# Antibody Fv variants against a gamma-glutamylcyclotransferase AIG2-like domain-containing protein

Target sequence: MFAIVYGTLKQGHSNNGILKNSKFVVGGVVRGFKLYYAGFPVAAPSEGDCIKVEVWDIGNPENDKTATETLQRLDWLEGYREDAPDGSMYLRKPVTVFTDDGGRVEGQMYVGNSRSWRDFKAMREMGKDETGIYQWP

Starting Fv, numbered sequentially within VH and within VL: VH: QVQLVQSGAEVKKPGSSVKVSCKASGYTFTDYFINWVRQAPGQGLEWMGEILPGYDQLYYNEKFKAKATITADKSTSTAYMELSSLRSEDTAVYYCARIDVRGHSVMDYWGQGTTVTVSS VL: DIQMTQSPSSLSASVGDRVTITCRASQDIFPLLNWYQQKPGKAPKLLIYYADNLQSGVPSRFSGSGSGTDFTFTISSLQPEDIATYFCQQNFGATPTFGGGTKVEIK

Predicted starting complex, target first:
Amino acid sequence: MFAIVYGTLKQGHSNNGILKNSKFVVGGVVRGFKLYYAGFPVAAPSEGDCIKVEVWDIGNPENDKTATETLQRLDWLEGYREDAPDGSMYLRKPVTVFTDDGGRVEGQMYVGNSRSWRDFKAMREMGKDETGIYQWP
Amino acid sequence: QVQLVQSGAEVKKPGSSVKVSCKASGYTFTDYFINWVRQAPGQGLEWMGEILPGYDQLYYNEKFKAKATITADKSTSTAYMELSSLRSEDTAVYYCARIDVRGHSVMDYWGQGTTVTVSS
Amino acid sequence: DIQMTQSPSSLSASVGDRVTITCRASQDIFPLLNWYQQKPGKAPKLLIYYADNLQSGVPSRFSGSGSGTDFTFTISSLQPEDIATYFCQQNFGATPTFGGGTKVEIK
Repeated sequence: MFAIVYGTLKQGHSNNGILKNSKFVVGGVVRGFKLYYAGFPVAAPSEGDCIKVEVWDIGNPENDKTATETLQRLDWLEGYREDAPDGSMYLRKPVTVFTDDGGRVEGQMYVGNSRSWRDFKAMREMGKDETGIYQWP
Repeated sequence: QVQLVQSGAEVKKPGSSVKVSCKASGYTFTDYFINWVRQAPGQGLEWMGEILPGYDQLYYNEKFKAKATITADKSTSTAYMELSSLRSEDTAVYYCARIDVRGHSVMDYWGQGTTVTVSS
Repeated sequence: DIQMTQSPSSLSASVGDRVTITCRASQDIFPLLNWYQQKPGKAPKLLIYYADNLQSGVPSRFSGSGSGTDFTFTISSLQPEDIATYFCQQNFGATPTFGGGTKVEIK
């Protein structure tokens, strides 16, 4: 399972330790999103926009205890409840990553739940970097 | 050691302008937000706006959008805030602060403050 | 904007007393609330982030709690050096906003 991260879970960020038993694979972009933020970034749907991401291999949560624990810690951090997704702070969604080496991978990304963020208008909108892509520094 | 050093105190007449500087050192200037916060005498804190000098990112508190202009000079690692059409109610201490984006996105380092006094 | 209602506006207490300050947000801000200390003539200093996490180097007598709309800041045993004004600050909305402050004095 690939975890697709764009914020505090990235290398050199405060929550990266959750991925300590995982492997960084490659950087890339996810299309159809932009970033909003408060104390941390929140990915939201936005046609024509792209966000910069990292791809992490967390193993197989269905048959590996370490991978199961990693996924549970990620869900806990992001406030995602699989049994009650409408009440979650983030939603875990399948996305396609266009990798920096020219390939594609499928992974899971935590995106803002619009019900929790009131259509994201209550947050600050992140600007683009010099390449026209949204990125959390 | 991260450090933010602000320009000195200013005494201004109503209708004039002032430009406060905030020189950053000890970190990569273009990777961190600089926030501006004001405090009128005996009053609370008000967030005025922010800039991310390496990005297309500039955000104002709507209250100050017509009053303040926030800029940065990447070559000198210096953020600026210009206040226009000064009035007596603009008398305050103005702080710059860095946002720790790699930690918990808090204002972890503050400038010493710049006192702006507007008197007629 | 998200309004932060902080109370009380001032208090006086004796050394060793437990001090409690509250903030209420006009909407759900999750745990996205910080507490700052400001001593006279100085810039604010962060004490607590995300409602209940102590910033590095902050004494353990300081604590915070809350989520959603109601937040509490506590000094378990007031010390003379704790004379300051304390501010909450929400970090959820488009415009970060501060509570009105609580001036803490020693009797």

Every structure and binding effect described here is predicted by computation rather than measured.

## CDR-H1, CDR-H3 and CDR-L2

The first candidate, VH D31N, is predicted to perform on par with the running best, here the starting Fv. Aspartate and asparagine alike only graze target Pro137 from CDR-H1, so the charge probably matters little. Asp31 stays.

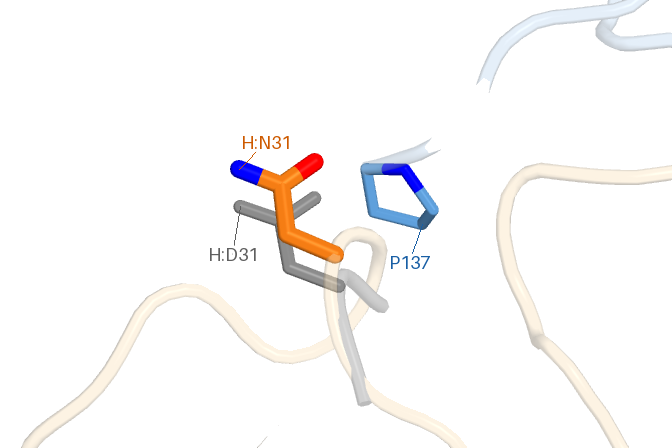
VH D31N near target Pro137, with the old side chain gray, the new one orange and target residues blue. Only one of the repeated predictions is pictured each time, with dashes for its possible hydrogen bonds; the text goes by what most predictions agree on, which may be fewer bonds.

The VH S105L variant, set against the running best, is a stronger predicted binder. In CDR-H3, Ser105 touches target Gly39 and hydrogen-bonds to its backbone. Leucine gives up that bond but lies against Gly39, Phe40 and Trp136. Covering these aromatic rings with a nonpolar side chain plausibly outweighs both the lost bond and some contacts shed by VH Phe33 and Leu52. Leu105 is carried forward.

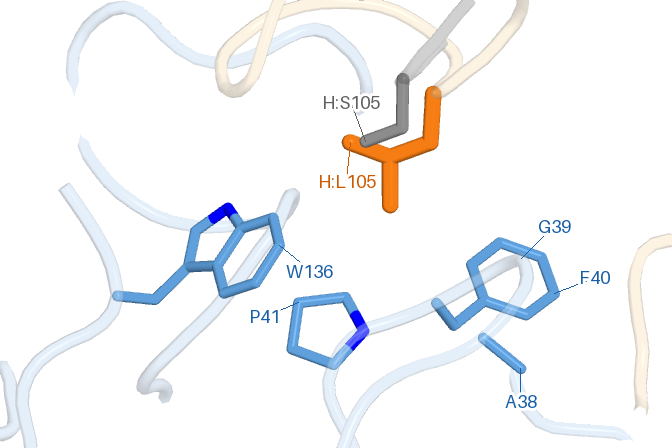
VH S105L with target Gly39, Phe40 and Trp136.

VL Y50R is expected to leave the Fv better able to bind. This CDR-L2 position exchanges the tyrosine's hydrogen bond to the target Gly39 backbone for arginine contact with target Phe40. Arginine's long chain and flat, charged tip both suit an aromatic ring, which may explain the gain. Arg50 joins the running best.

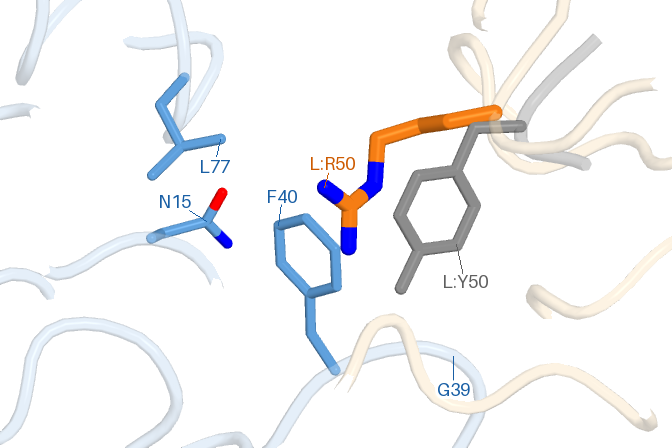
VL Y50R with target Asn15, Gly39, Phe40 and Leu77.

When VH G103Q is introduced, predicted binding declines sharply. The CDR-H3 backbone still hydrogen-bonds to target Ser14, and glutamine adds no contact. Elsewhere, VH Tyr59 loses target Glu125, while VH Gln57 gains a bond to target Tyr37. These shifts hardly explain so large a drop; the loop may need a conformation that glycine adopts most easily. Gly103 stays.

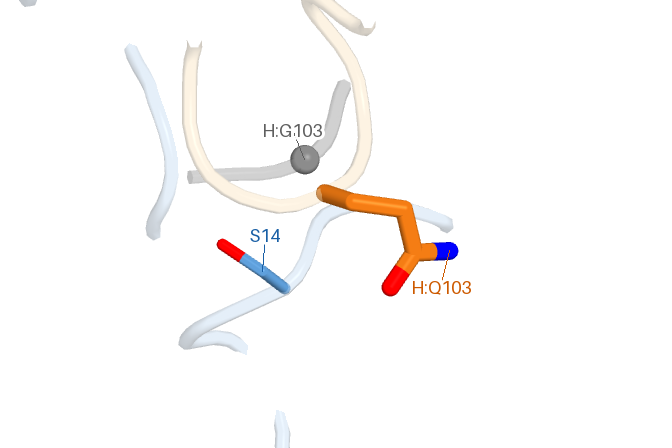
VH G103Q beside target Ser14.

## CDR-H3 and the VL loops

The candidate VH V101P + VL P31Y is predicted to outperform the running best. In CDR-H3, proline retains valine's backbone hydrogen bond to target Trp136 and its contact with Trp136 and Pro137. In CDR-L1, where Pro31 has no steady contact, tyrosine reaches target Phe40, Leu77 and Met89 and hydrogen-bonds to the Leu77 backbone. VH Phe33 also regains target Trp136. Added nonpolar burial and a stiffer CDR-H3 could each help, but this candidate cannot separate them. Both replacements are carried forward.

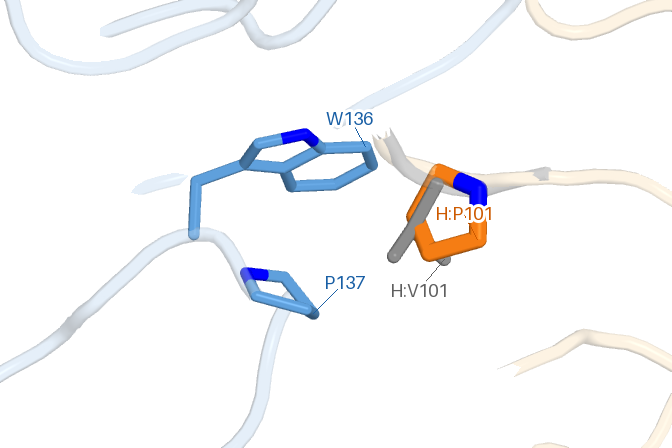
VH V101P with target Trp136 and Pro137.

VH P101M is a far weaker predicted binder than the running best. Methionine makes the same contacts with target Trp136 and Pro137, yet VH Phe33, Tyr55 and Gln57 lose interactions with target Trp136, Met126 and Tyr37, respectively. A long, flexible side chain may unsettle its neighbors, or the loop may miss proline's restraint. Pro101 stays.

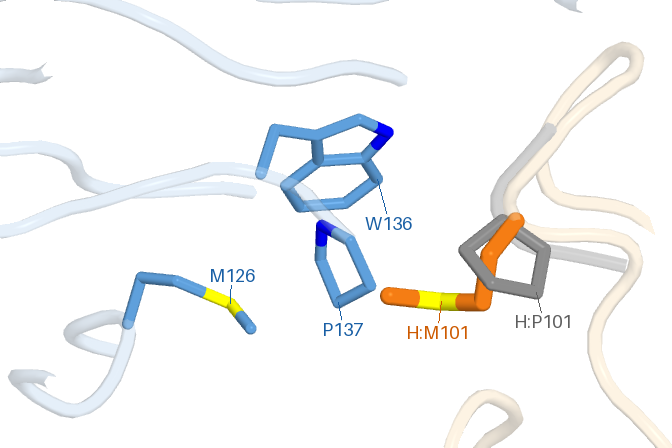
VH P101M with target Met126, Trp136 and Pro137.

VL P96L is expected to leave the Fv less able to bind. Either residue only brushes target Arg124, so the contacts do not explain the loss. Proline may help shape CDR-L3, and it is retained.

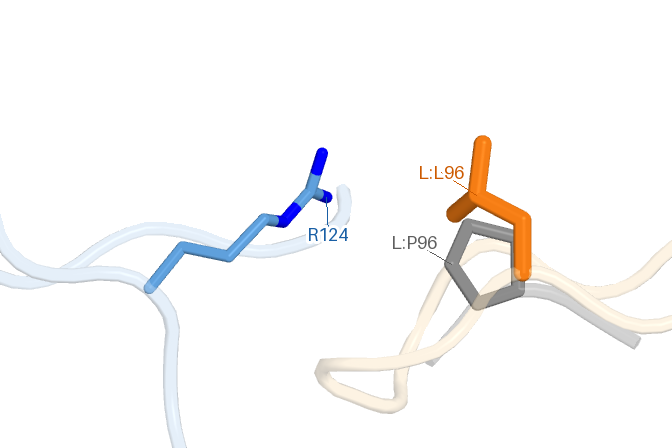
VL P96L near target Arg124.

With VL F30M + G93S, predicted binding falls steeply. In CDR-L1, Phe30 rests against target Ser88, Met89 and Ser116; methionine keeps only Met89 of these and picks up Trp117. Neighboring VL Tyr31 loses its packing against target Phe40 and Leu77. In CDR-L3, serine, like glycine, makes only glancing contact. Removing the ring may loosen CDR-L1, although losing glycine could also contribute. Neither replacement is kept.

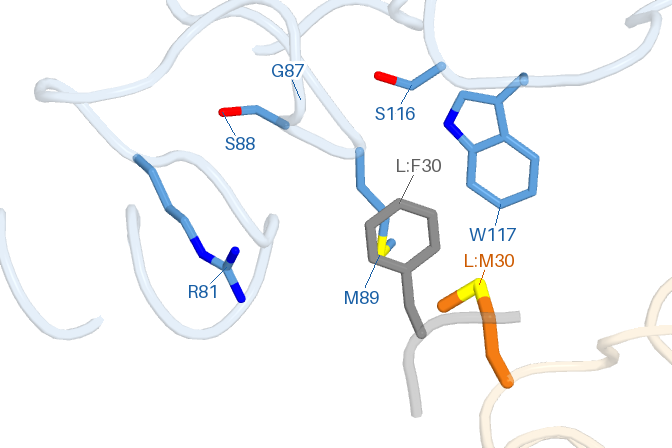
VL F30M with target Ser88, Met89, Ser116 and Trp117.

Against the target, VL Y31T is predicted to perform worse than the running best. Tyrosine's contacts with target Phe40, Leu77 and Met89 vanish, along with its bond to the Leu77 backbone. Threonine, like the original proline, seems too short to reach this patch, which suggests that tyrosine contributes to the earlier paired gain. Tyr31 stays.

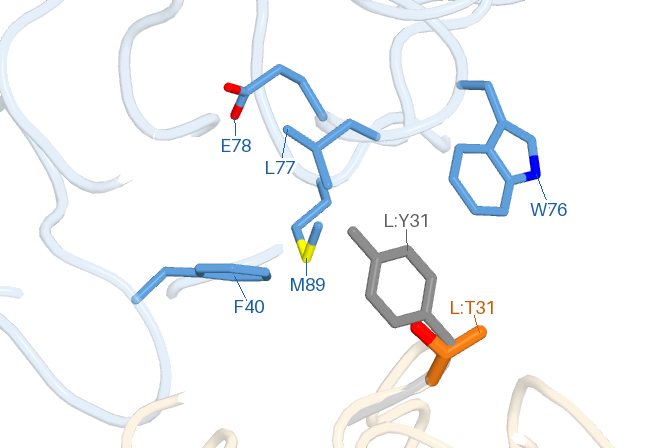
VL Y31T with target Phe40, Leu77 and Met89.

## CDR-H2 and CDR-H3

The VH Y55I + R102N variant is a much weaker predicted binder than the running best. In CDR-H2, Tyr55 lies against target Met126 and Pro137, whereas isoleucine merely skims Met126 and Gly127. In CDR-H3, asparagine preserves arginine's contact with target His13 and its backbone bond with Ser14, and adds a hydrogen bond to His13. The contacts point toward the missing tyrosine ring, but neither replacement is tested alone. Both are dropped.

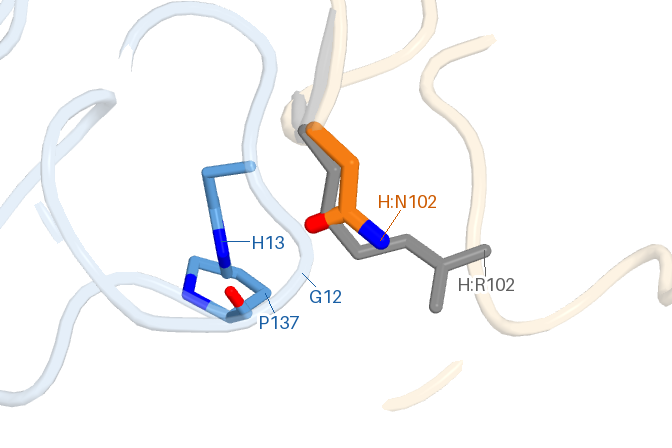
VH R102N with target Gly12, His13 and Pro137.

VH P101A is expected to leave the Fv far less able to bind. Alanine keeps the same contacts with target Trp136 and Pro137, so these offer no explanation. Since small alanine and long methionine both fare badly, excess bulk cannot be the whole reason. Proline probably supplies backbone restraint or a particular fit, and it stays.

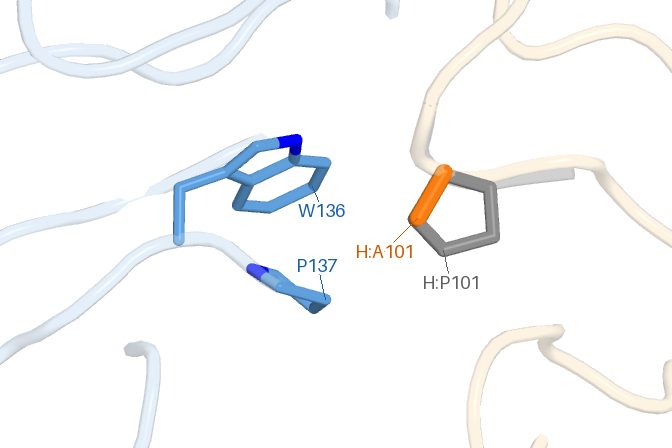
VH P101A with target Trp136 and Pro137.

## CDR-L1, CDR-L3 and CDR-H2

When VL D28G + N91R enters the running best, predicted binding declines. Position 28 in CDR-L1 has no steady contact either way. In CDR-L3, Asn91 touches target Gly39 and forms a backbone-to-backbone hydrogen bond with it. Arginine loses both, bonds to target Tyr37 and brings positive charge close to target Arg124, while VH Glu50 and Gln57 lose their own bonds to Tyr37. Repulsion and competition are plausible causes, though an effect of Gly28 cannot be excluded. The pair is set aside.

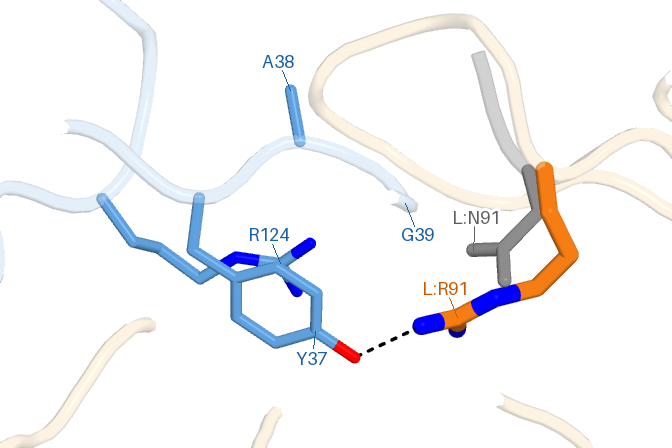
VL N91R with target Tyr37, Ala38, Gly39 and Arg124.

The VL F92W candidate is predicted to bind less well than the running best. Tryptophan retains this CDR-L3 position's contacts with target Met89, Ser116 and Trp117 and adds Phe40. The contacts therefore do not account for the result; the larger ring may fit awkwardly. Phe92 stays.

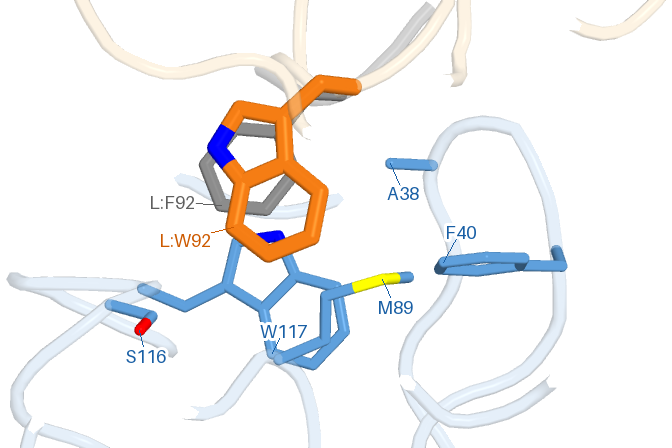
VL F92W with target Phe40, Met89, Ser116 and Trp117.

Set against the running best, VH Y59R is a weaker predicted binder. In CDR-H2, Tyr59 lies along target Arg124 and Glu125 and hydrogen-bonds to the Glu125 backbone. Arginine loses Glu125 and instead touches Tyr37, Ala38 and Arg124. The salt bridge from VH Glu50 to target Arg124 breaks, as does the bond from VH Gln57 to target Tyr37. The added positive charge probably disturbs this network, and scattered new contacts elsewhere do not compensate. Tyr59 stays.

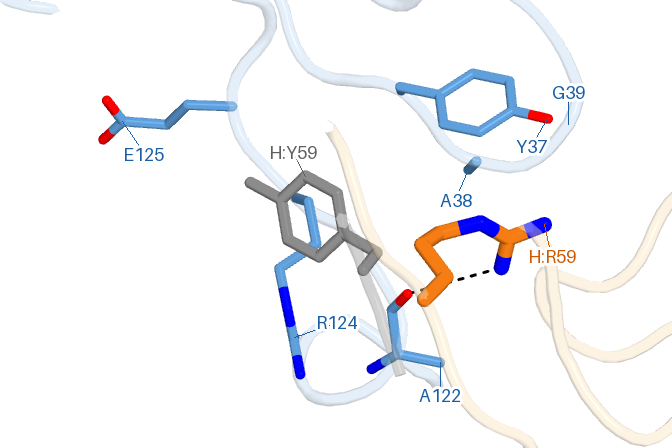
VH Y59R with target Tyr37, Ala38, Arg124 and Glu125.

VL N91S is expected to leave the Fv about as able to bind as before. Serine loses asparagine's packing against target Gly39 but preserves the backbone hydrogen bond. Taken with the arginine candidate, this suggests that the position needs mainly a well-placed backbone and a small, neutral side chain. Asn91 is retained.

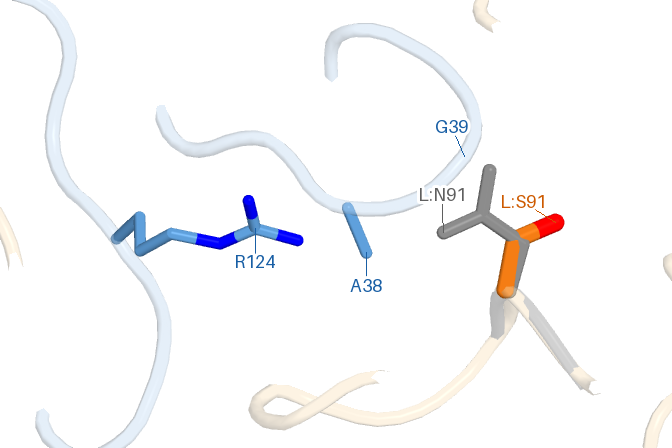
VL N91S with target Ala38, Gly39 and Arg124.

On introduction of VH Q57N, predicted binding holds steady. The shorter amide in CDR-H2 still hydrogen-bonds to target Tyr37 and the backbones of Glu125 and Gly127. It loses contact with target Met126, which VH Leu52 takes up. Either amide apparently serves, and Gln57 is retained.

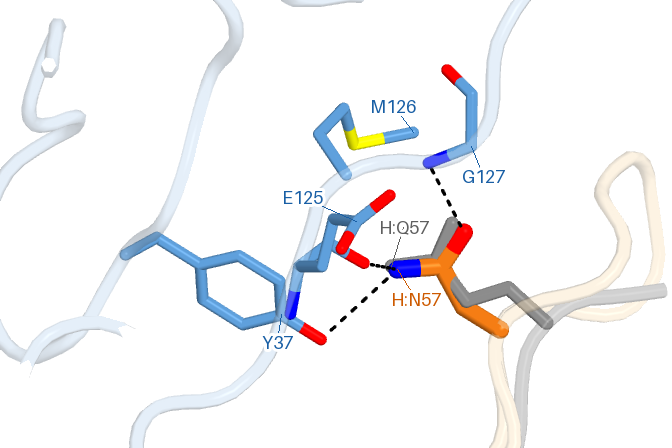
VH Q57N with target Tyr37, Glu125, Met126 and Gly127.

## The whole interface

The best design overall carries VH V101P + S105L and VL P31Y + Y50R. It is predicted to bind far better than the starting Fv, and its interface is modelled with confidence.

Final Fv: VH: QVQLVQSGAEVKKPGSSVKVSCKASGYTFTDYFINWVRQAPGQGLEWMGEILPGYDQLYYNEKFKAKATITADKSTSTAYMELSSLRSEDTAVYYCARIDPRGHLVMDYWGQGTTVTVSS VL: DIQMTQSPSSLSASVGDRVTITCRASQDIFYLLNWYQQKPGKAPKLLIYRADNLQSGVPSRFSGSGSGTDFTFTISSLQPEDIATYFCQQNFGATPTFGGGTKVEIK

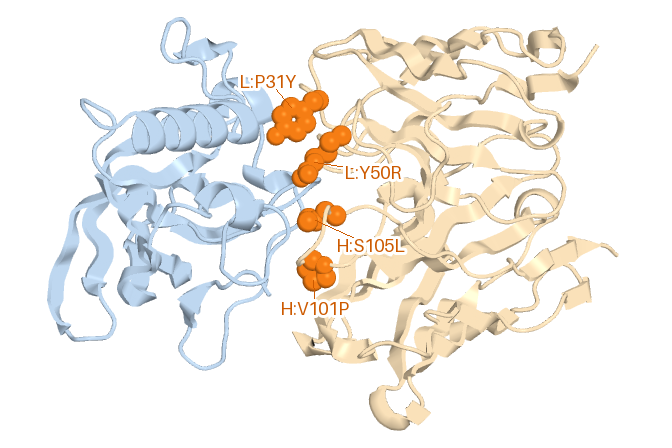
The final complex, with the target pale blue, the Fv pale orange and side chains that differ from the start as orange spheres.

The predictions favor covering target Phe40 and its nonpolar surroundings. VH Leu105 spans Phe40 and Trp136, VL Arg50 and Leu32 also meet Phe40, and VL Tyr31 extends to Leu77 and Met89. Short polar side chains fare worse at VH 105 and VL 31. Phenylalanines at VL 30 and 92 cover target Met89 and Ser116, and tryptophan is disfavored at 92. Tyrosine at VH 55 appears worth keeping against target Met126 and Pro137, although the evidence there and at VL 30 comes from paired replacements.

Around target Tyr37 and Arg124, the predictions favor an intact polar network: acidic VH Glu50, an amide at VH 57 and tyrosine at VH 59. A small, neutral residue at VL 91 preserves the backbone bond to target Gly39. Extra positive charge near Arg124 is best avoided.

They also favor residues that probably set loop shape: VH Pro101 against target Trp136 and Pro137, VH Gly103 beside target Ser14, and VL Pro96. Replacing these lowers predicted binding even when their own contacts persist.